Mutating a minibinder against a DUF6493 family protein

A phenylalanine on a helix, set among aliphatic side chains and near a pair of loop histidines, marks the binding site on this DUF6493 family protein from Capnocytophaga sputigena.

Target sequence: SDADTQRNLREPLQLLLEYDLPVHHGGWIFVGMALLHDKKETRDLAAEYILRAISCDEDLSYLQHFLAEILAQKLTPINRFVEFLDMPTRDPKIKAFQKGVVEAYLPLAEKQDKKPTNHKKLTNWLIS

Starting binder, 90 residues: MSEELIEEVRKLVEKYFNPLLDIYTDKKYKSSKELKEYFSPEKIKEFLEELKEIAEKSGKTQEEVFELFLDIAREDFLDFLEEIIEKKKQ

Computed backbone of the complex, before any changes:
Amino acid sequence: SDADTQRNLREPLQLLLEYDLPVHHGGWIFVGMALLHDKKETRDLAAEYILRAISCDEDLSYLQHFLAEILAQKLTPINRFVEFLDMPTRDPKIKAFQKGVVEAYLPLAEKQDKKPTNHKKLTNWLIS
Amino acid sequence: MSEELIEEVRKLVEKYFNPLLDIYTDKKYKSSKELKEYFSPEKIKEFLEELKEIAEKSGKTQEEVFELFLDIAREDFLDFLEEIIEKKKQ
Repeated sequence: SDADTQRNLREPLQLLLEYDLPVHHGGWIFVGMALLHDKKETRDLAAEYILRAISCDEDLSYLQHFLAEILAQKLTPINRFVEFLDMPTRDPKIKAFQKGVVEAYLPLAEKQDKKPTNHKKLTNWLIS
Repeated sequence: MSEELIEEVRKLVEKYFNPLLDIYTDKKYKSSKELKEYFSPEKIKEFLEELKEIAEKSGKTQEEVFELFLDIAREDFLDFLEEIIEKKKQ
């Protein structure tokens, strides 16, 4: 429902900020949820969670590696991650984060017998 | 969805996600260094292997099991935040 959607996505971020709680701990759960949802709103919130996590901690390489593993292991549809990469954003910190995920993904994907669907899209995105 | 699968995934949430919630109520656990231990490459590998084991045992894909993990973890997190709100009103 609309109430469940608001409870699930926007209210947790507001509560974390109101209580001055670190955001980066739960960031991977909300990015994972955004990758599983079709709604643009959840993807925008995932970007906001990542930006807030970057503000709390300068080194998010562990989160980037976690997302890279999820992609390489095909735990989420790679098409939805490509859509996240294509989101219009003016924030260079979000772009740097996305680049770090793709860079971590490539060596992990080379270990796989079969590459994830749209593997070429990720390599082309990184070159562009 | 079988009750056995739900219980196994709930144990995974309790092992890998719920300890992160303690930092929201315990001011002792504050540094990003301590937080990175919960996301270490070794912990990520262990988590992924346990997902695979549950998937093989249940006949589900790792993606299906991971999706269930996210759903349960999200519900636990929201229940936790609601609990904080209730205590704040007291």

All structures and binding changes here are computed, and none is measured in the lab. Each trial mutates the parent sequence, meaning the best design so far, and is compared with it. Mutations come in groups, so their individual effects remain uncertain. Residues belong to the binder unless assigned to the target.

Q: Does L35H/S40A/E67Y improve predicted recognition of the target?

A: No, predicted recognition is about the same. In helix 2, H35 keeps the leucine's packing on target H25, adds a hydrogen bond to it and reaches target Y62. Y67 newly meets target H37, while loop position 40 stays out of contact. The extra contacts bring no clear benefit, and the parent sequence stays.

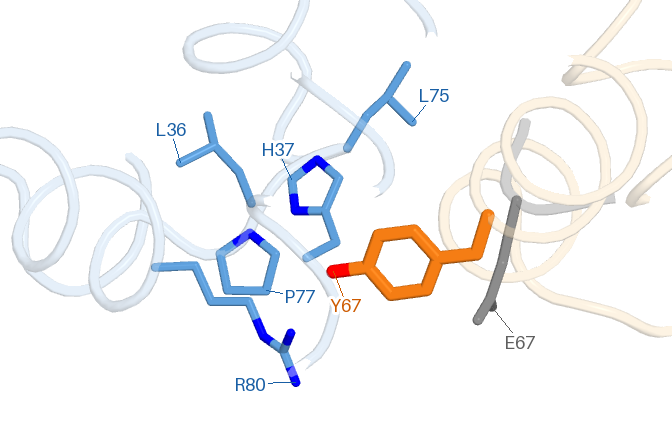
E67Y near target H37 and R80, with the old side chain gray, the new one orange and target residues blue. Throughout, dashed lines are the polar contacts of just the one model drawn; the discussion ignores those that don't recur across predictions.

Q: Is F17Y/I23L/F77K tolerated without loss of predicted affinity?

A: No, predicted affinity falls, and the variant has no reliable pose. F77 in helix 4 had rested on target L16 and F30, a nonpolar patch that probably suits a charged lysine poorly. I23 had touched target H25, and F17 had no steady partner.

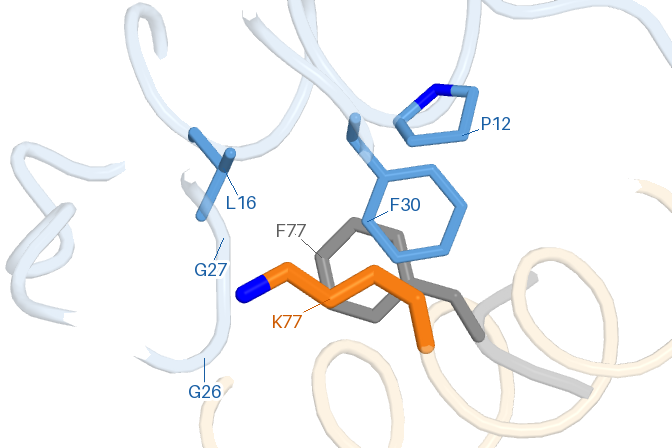
F77K with target P12, L16 and F30.

Q: Where does Y29F/L35V/E75I stand relative to the parent sequence in predicted binding?

A: Far ahead, and it becomes the parent sequence. V35 keeps target H25 and adds target Y62. F29 and I75, at previously uninvolved positions, graze target H24 and N8 respectively. All three side chains are nonpolar, but these modest contacts do not explain so large a gain, especially as H35 also reached target Y62.

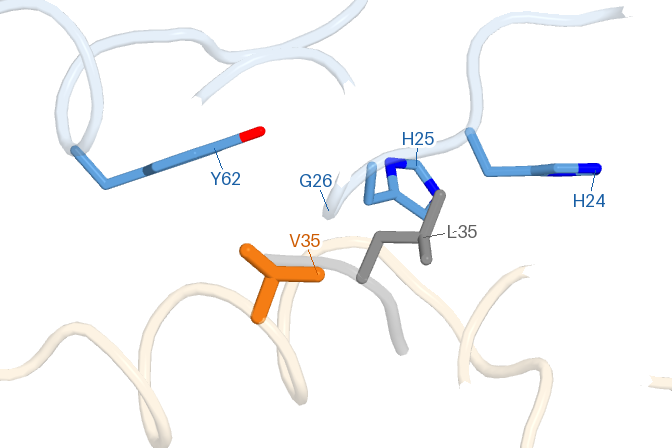
L35V with target H25 and Y62.

Q: What does L48W/L70S/L78M do to predicted affinity?

A: It lowers it sharply, leaving the pose uncertain. L48 in helix 3 had lain against target E69 and Q73, L70 against target M33, and L78 against target N8, E11 and P12. Tryptophan may be too bulky, or serine too small and polar to cover the target methionine.

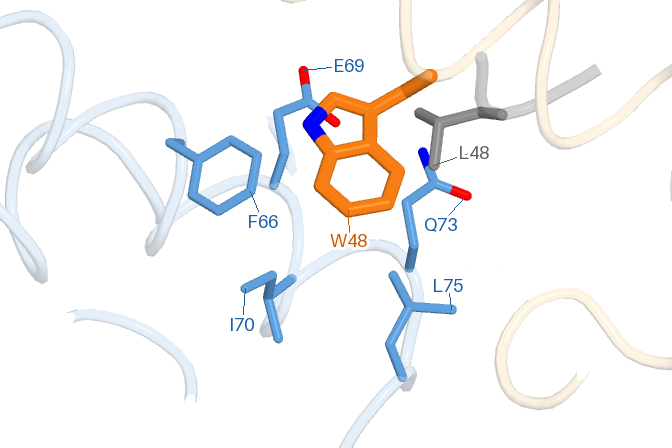
L48W with target F66, E69 and Q73.

Q: How does L20Q/S32Q/F77I affect predicted binding strength?

A: Predicted strength decreases greatly. I77 gives up the phenylalanine's contacts with target P12 and F30 for target I29 and M33. Q20 brings a polar amide against target I29, and Q32 shifts from target H25 to H24. Together with the lysine variant, this suggests position 77 prefers an aromatic ring.

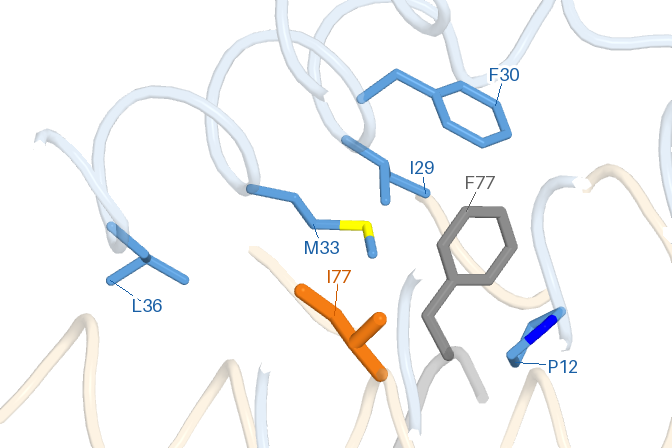
F77I with target P12, I29, F30 and M33.

Q: Would Y24F/L51I/L81K make the binder worse or better in the prediction?

A: Much worse. Loop residue 24 trades target H24 for L16, and I51 loses the leucine's hold on target L75. L81 had covered target P12 and L16, whereas K81 meets only target L15. A charge probably fits this greasy stretch badly.

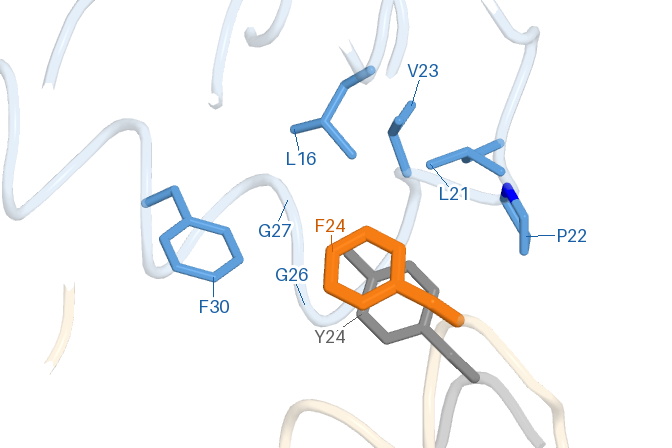
Y24F with target L16, P22 and G27.

Q: Does S32D/F39V confer better predicted recognition?

A: No, predicted recognition worsens markedly. F39 had reached from its loop to target I29 and F66, but the shorter valine finds only target Y62. D32 merely brushes target H25, where serine had packed. Lost nonpolar coverage is a likely cause.

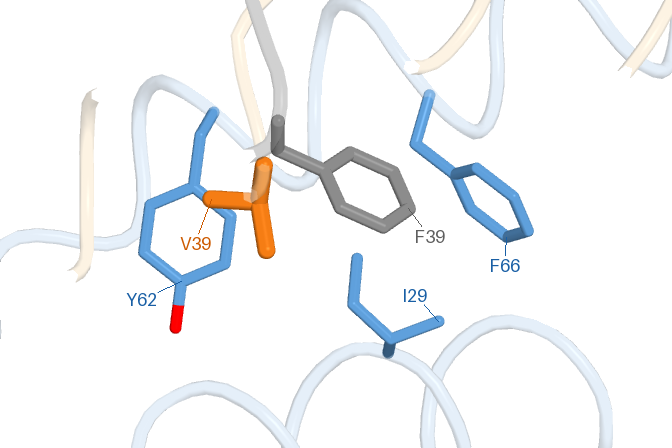
F39V with target I29, Y62 and F66.

Q: Can the binder take I44S/K88V without losing predicted affinity?

A: No, much predicted affinity is lost, and no dependable pose emerges. I44 in helix 3 had sat on target H65, F66 and E69, a surface that a small polar serine could hardly cover. K88 had leaned on target L21.

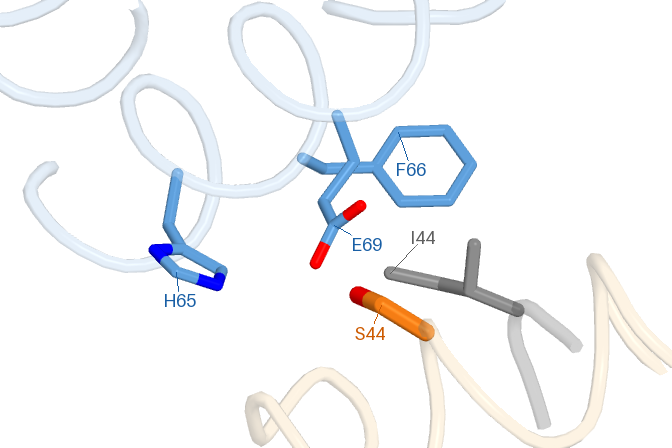
I44S with target H65, F66 and E69.

Q: Where does K36P/F39I rank against the parent sequence in predicted binding?

A: Far behind. P36 retains target Y62 but loses the lysine's salt bridge to target D59, and proline may also strain helix 2. I39, like valine before it, misses target I29 and F66, and it only skims target Y62.

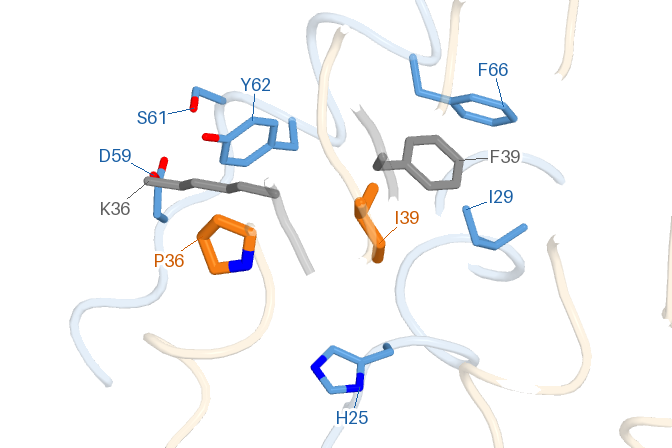
K36P/F39I with target I29, D59, Y62 and F66.

Q: What happens to predicted affinity with V35L/F66R/L68E?

A: It drops steeply, and the binder cannot be placed with confidence. V35 had met target H25 and Y62, and leucine restores the starting residue. Binder F66 had covered target I70 and L75, nonpolar partners probably ill suited to arginine. L68 had no steady target contact.

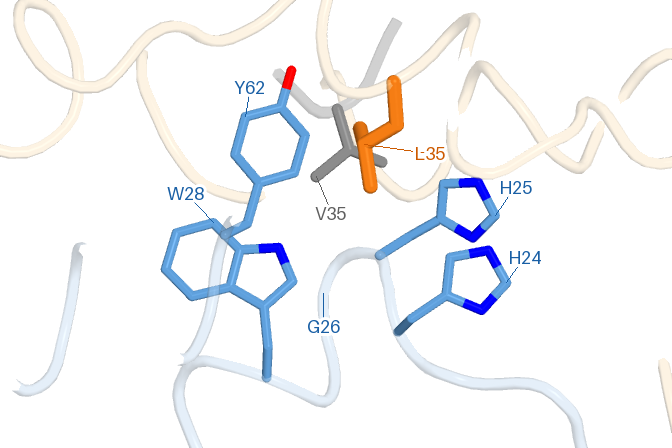
V35L with target H25 and Y62.

Q: What is the impact of L70M/L78S on predicted binding strength?

A: Predicted strength increases greatly, making this the parent sequence. M70 stays on target M33, remaining nonpolar unlike the earlier serine. S78 keeps target P12 but releases target N8 and E11, while R74 gains a salt bridge to that glutamate. The smaller residue may let helix 4 settle differently, although E67 also moves close to the like-charged target D38.

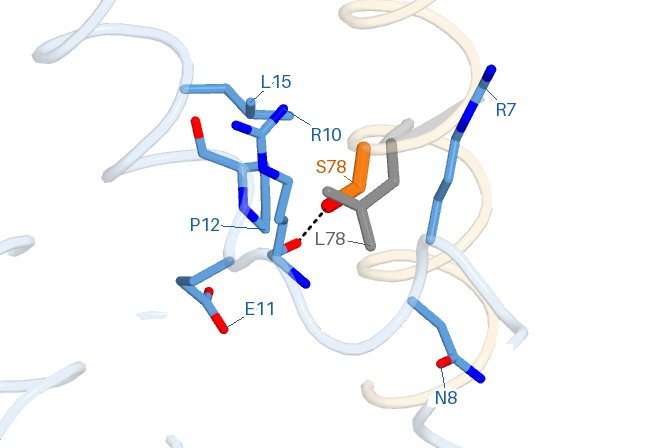
L78S with target N8, E11 and P12.

Q: Is F39L/L81I/E82N predicted to make binding worse or better?

A: Far worse. L39 is another aliphatic replacement that loses target I29 and F66. I81 keeps the leucine's partners, target P12, L15 and L16. Its helix 4 neighbor N82, being neutral, forfeits the glutamate's salt bridge to target R10.

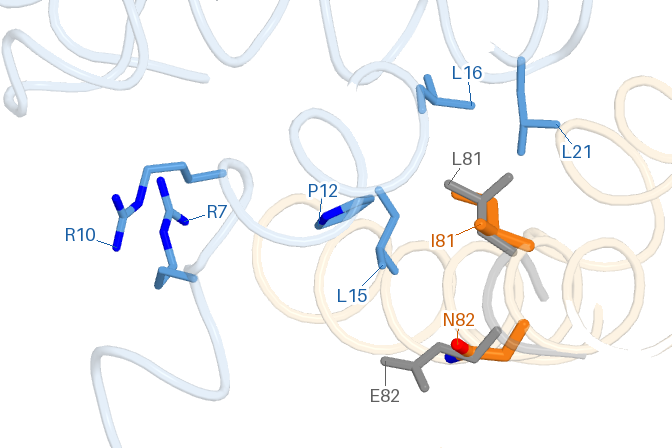
L81I/E82N with target R10, P12, L15 and L16.

Q: Is recognition predicted to improve with F17W/L20F/E63L?

A: No, it is predicted to worsen greatly, with no trustworthy pose. In helix 1, F17 had nestled among target I29, F30, M33 and F66, and L20 against target G26 and I29. Enlarging both may overcrowd the interface. E63 had touched target L75.

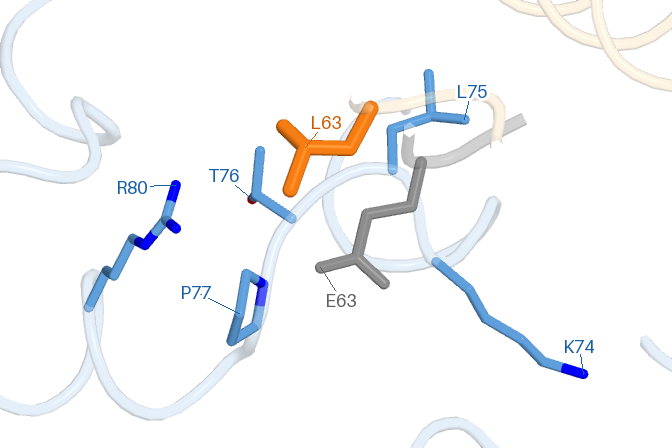
E63L laid onto the parent sequence's pose, near target K74, L75 and R80.

Q: Is F17A/K36E/L81Y tolerated, as far as predicted affinity goes?

A: No, predicted affinity plunges and the pose is unresolved. Alanine removes the ring of F17 from its nonpolar cluster. E36 puts a negative charge where lysine had paired with target D59, and tyrosine may crowd target P12, L15 and L16. Any of these could contribute.

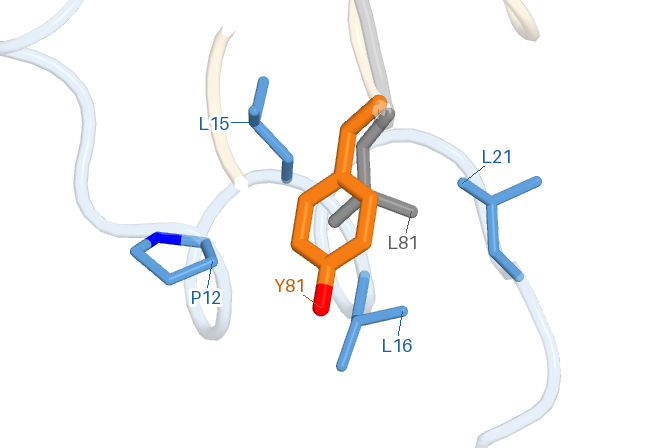
L81Y laid onto the parent sequence's pose, with target P12, L15 and L16.

Q: How does N18G/L51F/I85L compare with the parent sequence in predicted binding?

A: It trails by a wide margin. L85 keeps the isoleucine's partners, target L15, Y19 and L21. Positions 18 and 51 lose only faint contacts with target F30 and L75, respectively. Glycine may loosen helix 1, and R74 loses its salt bridge, but the contacts explain the size of the drop poorly.

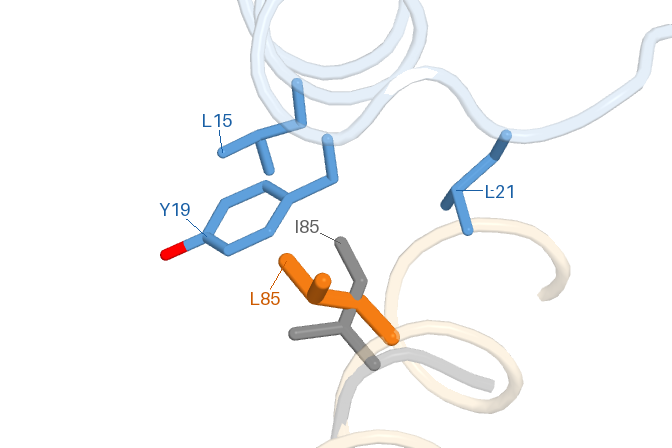
I85L with target L15, Y19 and L21.

Q: What does N18Q/E82R/K88E do to predicted affinity?

A: It lowers it greatly. None of the new residues holds a steady target contact. N18 and K88 had made only light ones, but E82 had paired with target R10 and packed on target R7 and L15. Arginine is probably unwelcome beside those positive charges.

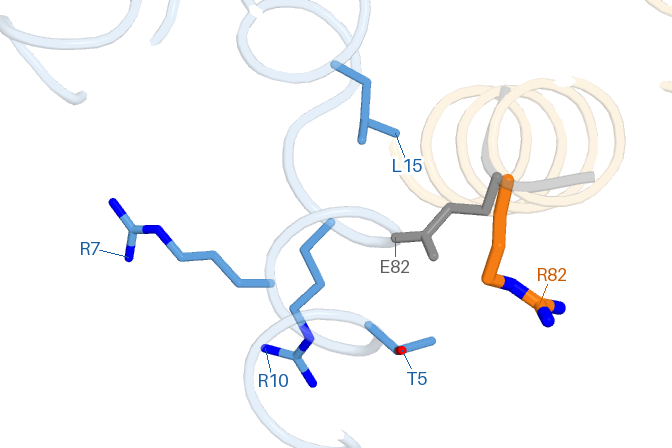
E82R with target R7, R10 and L15.

Q: How does predicted binding strength respond to E63S/I75K/I85M?

A: It decreases sharply, and no convincing pose is found. E63 had met target L75, I75 had grazed target N8, and I85 had rested on target L15, Y19 and L21. Flexible methionine may fit that patch less well, though the cause is unclear.

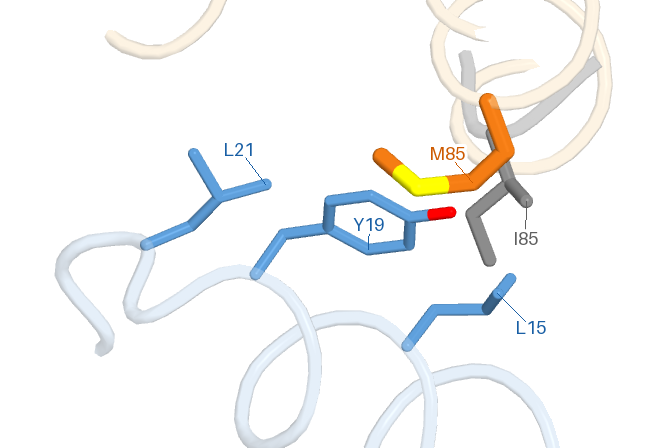
I85M with target L15, Y19 and L21.

Q: Would L48F/D71N/R74M leave predicted binding worse or better?

A: Better, and these mutations are kept. L48 had touched only target E69, while F48 also spans target F66, I70, Q73 and L75. N71 gains a hydrogen bond to target H37 as position 74 loses one. M74 surrenders the salt bridge to target E11 but keeps target P12 and adds F30 and A34. Broader nonpolar packing plausibly outweighs the lost charge pair.

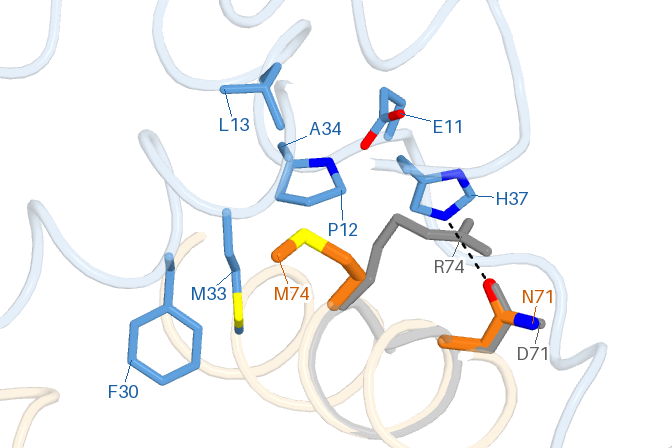
D71N/R74M with target E11, F30, A34 and H37.

The best design overall carries Y29F/L35V/L48F/L70M/D71N/R74M/E75I/L78S. It has a confidently modelled interface and is predicted to bind far better than the start.

Final binder: MSEELIEEVRKLVEKYFNPLLDIYTDKKFKSSKEVKEYFSPEKIKEFFEELKEIAEKSGKTQEEVFELFMNIAMIDFSDFLEEIIEKKKQ

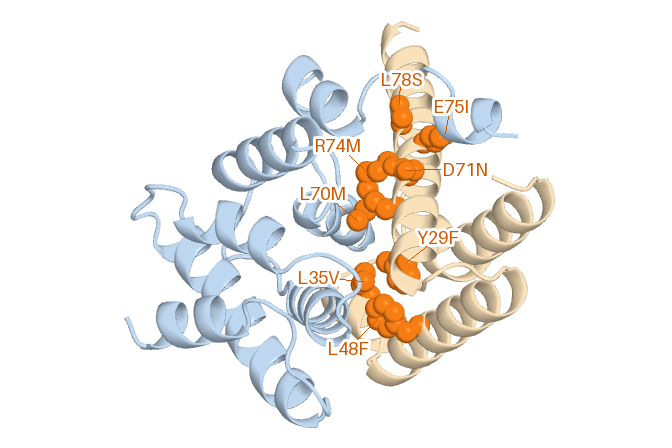
The final complex, with the target pale blue, the binder pale orange and side chains that differ from the start as orange spheres.

For this target, the predictions favor broad nonpolar coverage. Phenylalanines at binder positions 17, 39, 48, 66 and 77 cover target I29, F30, F66, I70 and L75. L20, V35, I44, M70 and M74 pack around them, and L81 and I85 continue the surface over target L15, L16 and Y19. Position 78 does well with a small serine.

Among polar contacts, the predictions favor K36 opposite target D59, E82 opposite target R10, and N71 beside target H37. They disfavor variants that put charges on the nonpolar patches, shrink F39 or I44, enlarge F17 and L20 together, or reverse the charge at 36 or 82.